# Tuning a minibinder against a DUF952 protein

The target is a DUF952 domain-containing protein from Actinomycetes.

Target sequence: MIYHLAEPADWEQAHDSGAYDSSTRGIRLEQQGFIHACKDHDQLKRVAQTIYADKPQLLLLTMDEEKLEAAGLEVRYEPGDSRDPNSEVFPHIYGGAIPLDLIECERYQA

Starting minibinder: QEESEEERRRLFEKYYDIVEEYKEKFKENGDDDLADFFFSFFYLASGNPDAFDYFLDFLQQNKDLDIEDFAKEFIQFISDFMYNPRLLDLLRQ

All structures and binding outcomes here are computer predictions rather than measurements.

## 1. Asp33Arg and Asp80Leu

Do the binder swaps Asp33Arg and Asp80Leu raise, lower or preserve binding? They roughly preserve predicted binding, so the starting design remains the incumbent, the best so far.

In helix 2, Arg33 replaces a like-charge approach to target Asp10 with salt bridges to target Glu7 and Asp10. In helix 4, Leu80 rests against target Arg83 but gives up the aspartate's hydrogen bonds to target Ser82. Gain and loss may cancel.

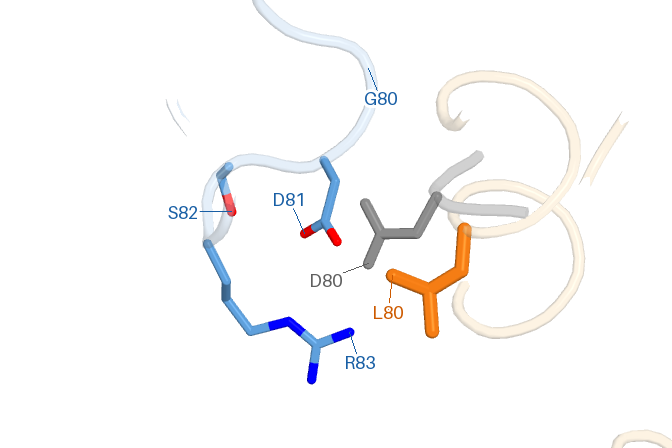
Asp80Leu beside target Asp81, Ser82 and Arg83, with the old side chain gray, the new one orange and target residues blue. Each close-up shows one of several predicted models, with close polar atoms joined by dashes; the text follows the consensus of the predictions, so the two can differ.

## 2. Ser79Gln

If Ser79Gln were the only difference from the incumbent, would binding stay the same? No, it is predicted to decrease.

Ser79, in helix 4, lightly brushes target Gln32, Phe34, His36 and Gly80. The mutant cannot be placed reliably on the target, perhaps because glutamine is too long for this enclosed spot.

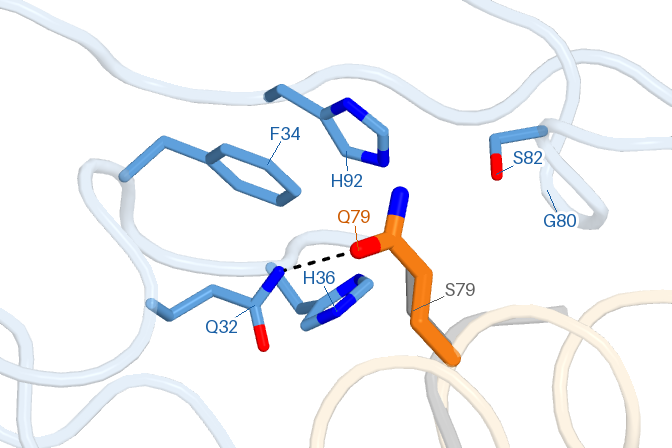
Ser79Gln among target Gln32, Phe34, His36 and Gly80.

## 3. Leu34Gln and Ser40Ala

Do Leu34Gln and Ser40Ala raise binding? They don't; they lower it in the model.

In helix 2, Leu34 forms a backbone-to-backbone hydrogen bond with target Gly26, and Ser40 hydrogen-bonds to target Arg25. Alanine lacks serine's hydroxyl, but the mutant has no dependable pose, and neither swap can be singled out.

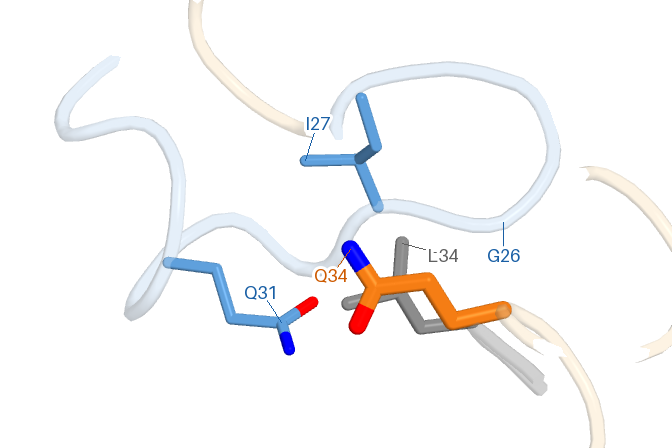
Leu34Gln near target Gly26, Ile27 and Gln31.

## 4. Met82Ala

Would you expect Met82Ala to improve, impair or maintain binding? The prediction is that it improves binding, and this mutant becomes the incumbent.

Met82, in helix 4, lies against target Thr50 and Ile51, whereas alanine keeps only Ile51. Shedding a long, flexible side chain might help the helix settle, though the contacts alone do not explain the gain.

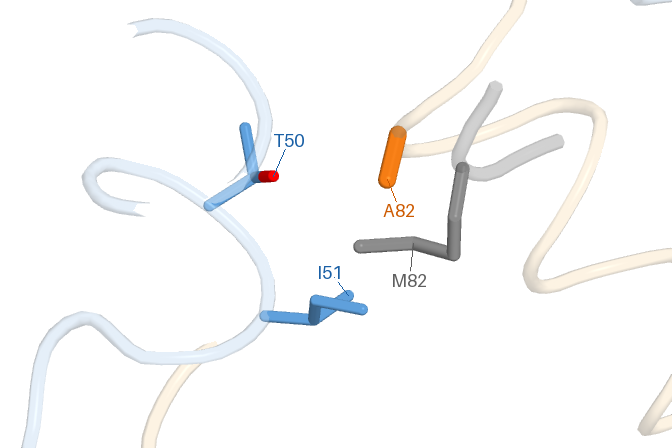
Met82Ala next to target Thr50 and Ile51.

## 5. Leu34Tyr and Arg86Val

Do Leu34Tyr and Arg86Val raise, lower or preserve binding? They lower predicted binding sharply.

Valine cannot keep the salt bridge from Arg86, in helix 5, to target Asp81. Tyrosine adds bulk where the binder's backbone meets target Gly26. Either could hurt, but the mutant's placement is too uncertain to show how.

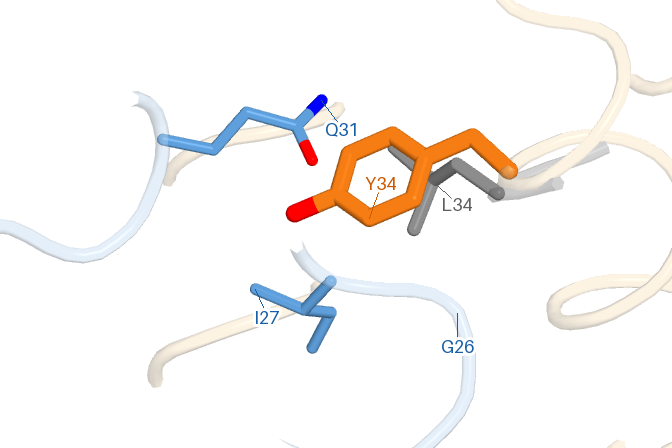
Leu34Tyr overlaid on the earlier design's pose, with target Gly26, Ile27 and Gln31.

## 6. Leu44Thr

With Leu44Thr as the only change, would binding hold steady? No, it is computed to fall.

Leu44, in helix 2, leans on target Ala53 and Asp54. Threonine makes no lasting target contact, although binder Arg92 gains one with target Gln49. The shorter, more polar side chain probably covers this patch less well.

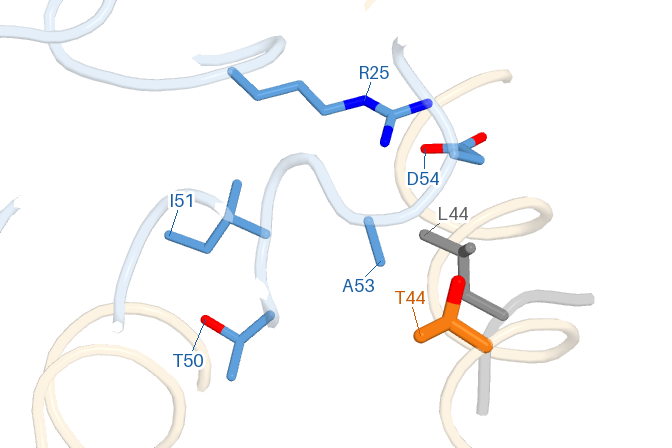
Leu44Thr with target Thr50, Ala53 and Asp54.

## 7. Phe37Leu

Does Phe37Leu raise binding? It doesn't; predicted binding drops steeply.

The ring of Phe37, in helix 2, sits against target Arg25 and Ile51. Leucine is also hydrophobic but is smaller and lacks a flat face. With the rest of this incumbent unchanged, no trustworthy bound arrangement emerges.

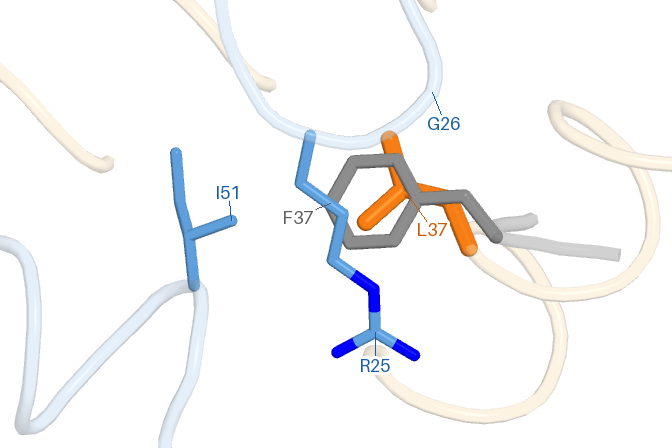
Phe37Leu beside target Arg25, Gly26 and Ile51.

## 8. Leu44Val and Tyr83Ile

Are Leu44Val and Tyr83Ile likely to improve, impair or maintain binding? They are expected to impair it severely.

Tyr83, in helix 4, hydrogen-bonds to target Thr24 and nestles among target His36, Val47 and Phe90. Isoleucine offers neither ring nor hydroxyl, while Val44 has less reach toward target Ala53 and Asp54. The pose is unresolved, and both swaps may contribute.

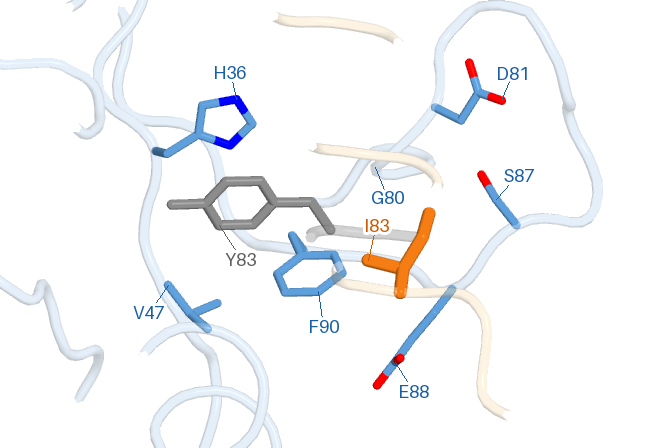
Tyr83Ile among target His36, Val47 and Phe90.

## 9. Phe37Leu and Leu88Ala

Do Phe37Leu and Leu88Ala together raise, lower or preserve binding? They raise predicted binding greatly, and both join Met82Ala in the new incumbent.

Leu37 keeps contact with target Arg25 and trades target Ile51 for Ile27. In helix 5, Leu88 only grazes target Arg46, whereas Ala88 settles on target Thr50. Binder Asp36 gains salt bridges to target Arg25 and Lys55, and binder Ser40 gains a hydrogen bond to target Asp54. Hydrogen bonds to target Gly26 and Gln31 disappear, as does binder Leu44's contact with target Asp54.

Phe37Leu alone fares badly on the same background, so Leu88Ala reverses its outcome, perhaps by letting the helices reseat. Leu88Ala is untested alone, leaving open whether it needs Leu37.

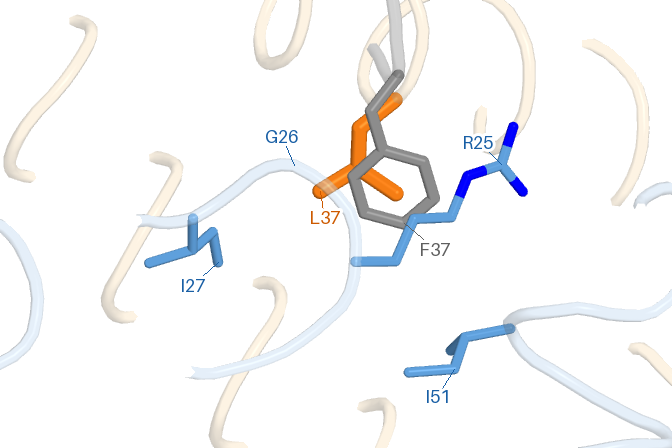
Phe37Leu with target Arg25, Gly26, Ile27 and Ile51.

## 10. Ala82Tyr

If Ala82Tyr were the sole difference, would binding remain the same? Yes, it is predicted to stay about level, and the incumbent keeps Ala82.

Tyrosine retains target Ile51 and adds Thr50, while binder Ser79 loses its hydrogen bond to target Gln32. A large residue evidently fits, so smallness alone seems unlikely to explain alanine's advantage over methionine.

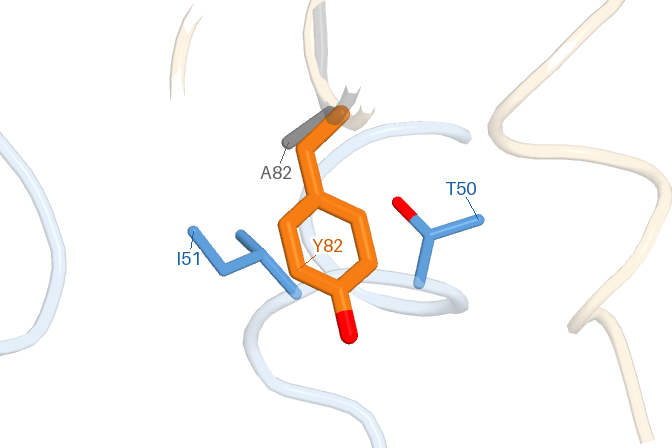
Ala82Tyr next to target Thr50 and Ile51.

## 11. Leu44Ile and Pro85Gly

Do Leu44Ile and Pro85Gly raise binding? They don't; modelled binding is far weaker.

Pro85, in helix 5, presses against target Arg46, Glu88 and Phe90, while glycine only skims the first two and may loosen the helix. Ile44, like leucine, makes just glancing contact. Binder Ala88 also leaves target Thr50. This mutant alone cannot apportion the loss.

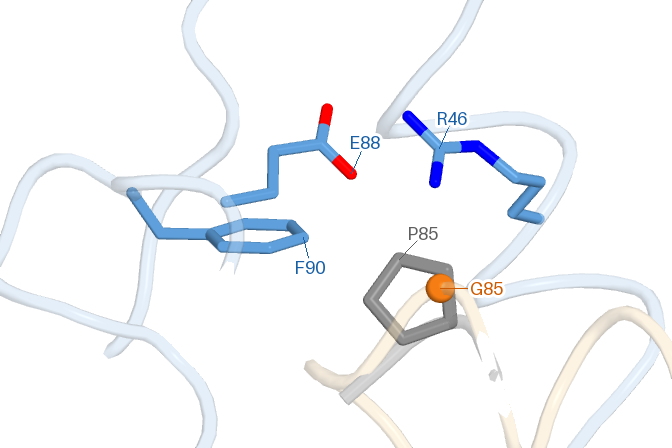
Pro85Gly near target Arg46, Glu88 and Phe90.

## 12. Leu44Ile

Should Leu44Ile by itself improve, impair or maintain binding? It is predicted to impair it heavily.

Both side chains merely brush target Thr50, and isoleucine also grazes target Asp54, which hardly explains the drop. Farther away, binder Pro85 loses target Phe90. Isoleucine, threonine and valine all branch next to the backbone, which may suit helix 2 poorly. This swap could also account for the previous mutant's loss.

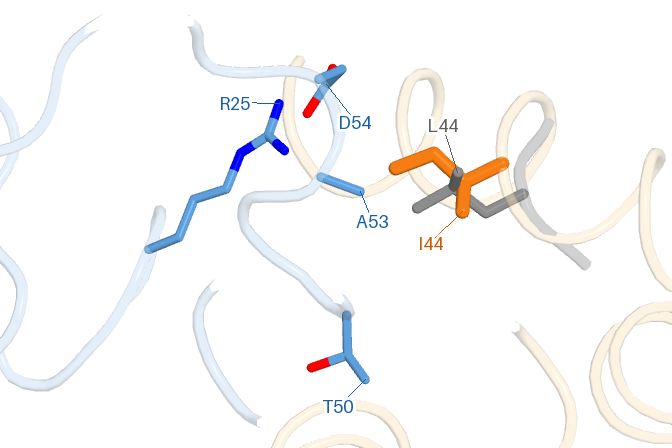
Leu44Ile with target Arg25, Thr50, Ala53 and Asp54.

## 13. Pro85Tyr

Does Pro85Tyr raise, lower or preserve binding? It lowers computed binding by a wide margin.

Of proline's target partners, tyrosine keeps Glu88 but loses Arg46 and Phe90. Binder Ala88 parts from target Thr50, and hydrogen bonds to target Gln32 and Gln49 vanish. New contacts elsewhere do not compensate, suggesting that compact, rigid proline helps seat helix 5.

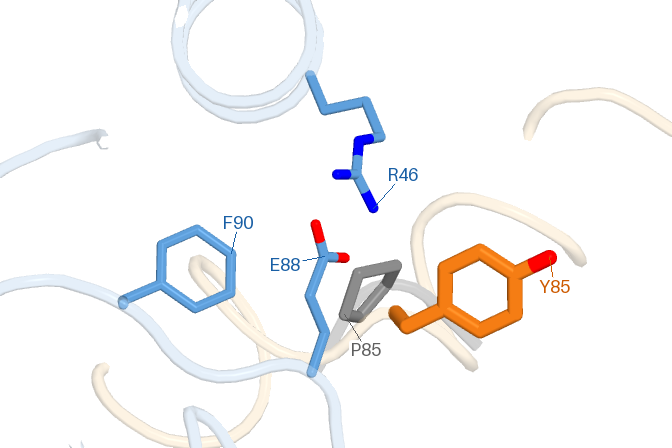
Pro85Tyr beside target Arg46, Glu88 and Phe90.

## 14. Asp33Ser and Asn84Ser

If only Asp33Ser and Asn84Ser were introduced, would binding be unchanged? No, a large decrease is predicted.

Ser33 stays against target Gly26 and removes the like charge near target Asp10. In the loop before helix 5, Ser84 still touches target Asp81 but lacks asparagine's hydrogen bond to it. Binder Pro85 and Ala88 lose target Phe90 and Thr50, respectively. A weakened loop anchor is plausible, though neither swap is isolated.

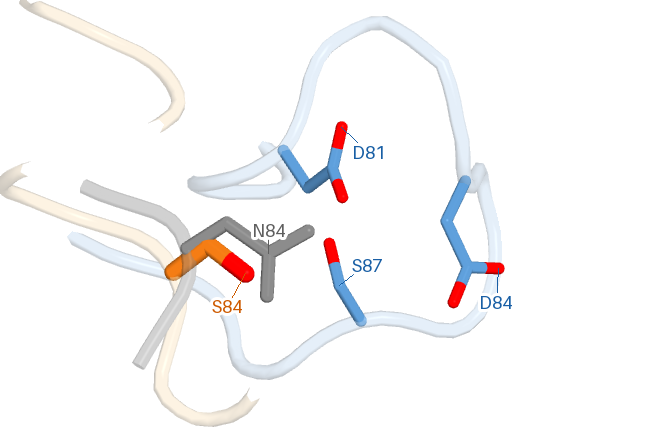
Asn84Ser near target Asp81, Asp84 and Ser87.

## 15. Ile75Lys and Asp80Leu

Do Ile75Lys and Asp80Leu raise binding? They don't; the model has it falling substantially.

Ile75, in helix 4, lies on target Ile27 and Gln31. Lysine keeps the former and hydrogen-bonds to the backbone of target Gly26. Leu80 forfeits the hydrogen bonds to target Ser82 and the salt bridge to target Arg83. The binder shifts, its Asp33 taking over Asp36's bridges to target Arg25 and Lys55. Either swap might cause this displacement.

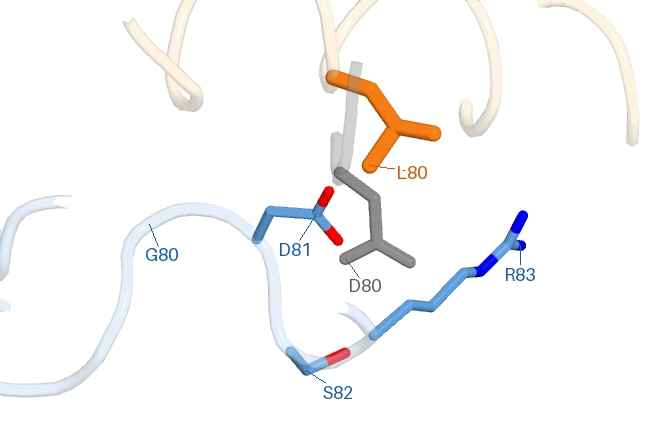
Asp80Leu with target Gly80, Asp81, Ser82 and Arg83.

## 16. Leu34Tyr

Would you estimate that Leu34Tyr alone improves, impairs or maintains binding? It is expected to impair it greatly, so the incumbent stands.

Leu34 lightly touches target Gly26, Ile27 and Gln31, while tyrosine grazes only Gly26. Binder Asp33 loses contact with that glycine, and binder Asp36 loses its bridges to target Arg25 and Lys55. The bulkier ring may disturb how helix 2 sits.

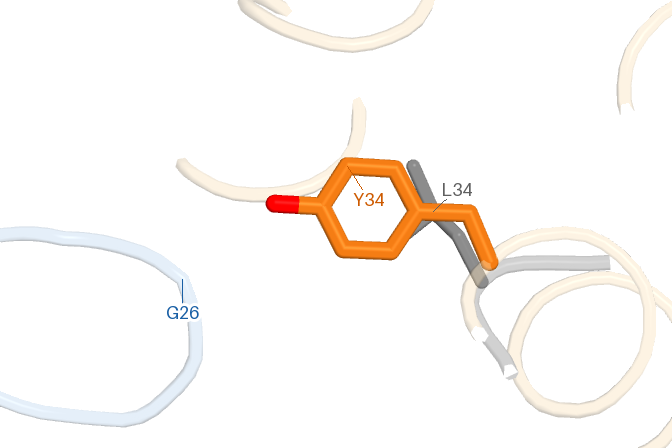
Leu34Tyr beside target Gly26, with the old binder overlaid on the new pose.

## What this target wants

The best design comes from mutant 9 and carries Phe37Leu, Met82Ala and Leu88Ala. It has a confidently modelled interface and is predicted to bind far better than the start.

Final sequence: QEESEEERRRLFEKYYDIVEEYKEKFKENGDDDLADLFFSFFYLASGNPDAFDYFLDFLQQNKDLDIEDFAKEFIQFISDFAYNPRLADLLRQ

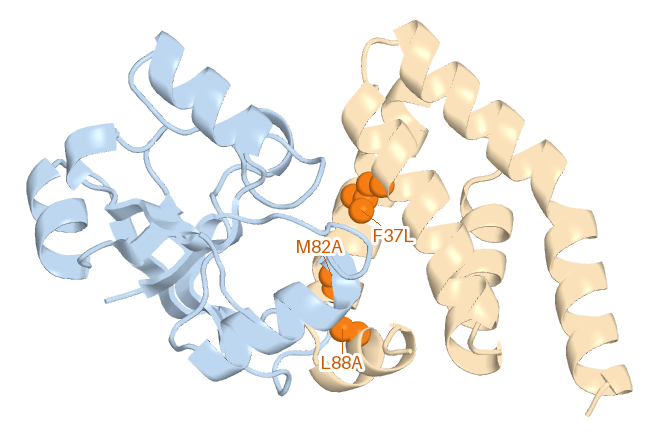
The final complex, with the target pale blue, the binder pale orange and the side chains changed by Phe37Leu, Met82Ala and Leu88Ala as orange spheres.

Along binder helix 2, the predictions favor an acidic Asp36 facing target Arg25 and Lys55, a hydroxyl at Ser40 for target Arg25 and Asp54, and leucines at 34 and 44 despite their light contacts. Leu37 is favored only when paired with the small Ala88.

From helix 4 into helix 5, the favored design keeps hydrophobic Ile75 on target Ile27, small Ser79 by target Gln32 and His36, and aromatic Tyr83 reaching target Thr24. Polar Asp80 and Asn84 hold the target's Asp81–Arg83 loop, and compact Pro85 meets target Phe90. Support for binder positions 36, 40, 75, 80, 83 and 84 rests on contacts or paired swaps. Position 82 accepts alanine or tyrosine.

The predictions disfavor branching next to the backbone at 44, tyrosine at 34 or 85, glutamine at 79, and Leu37 while position 88 is still leucine.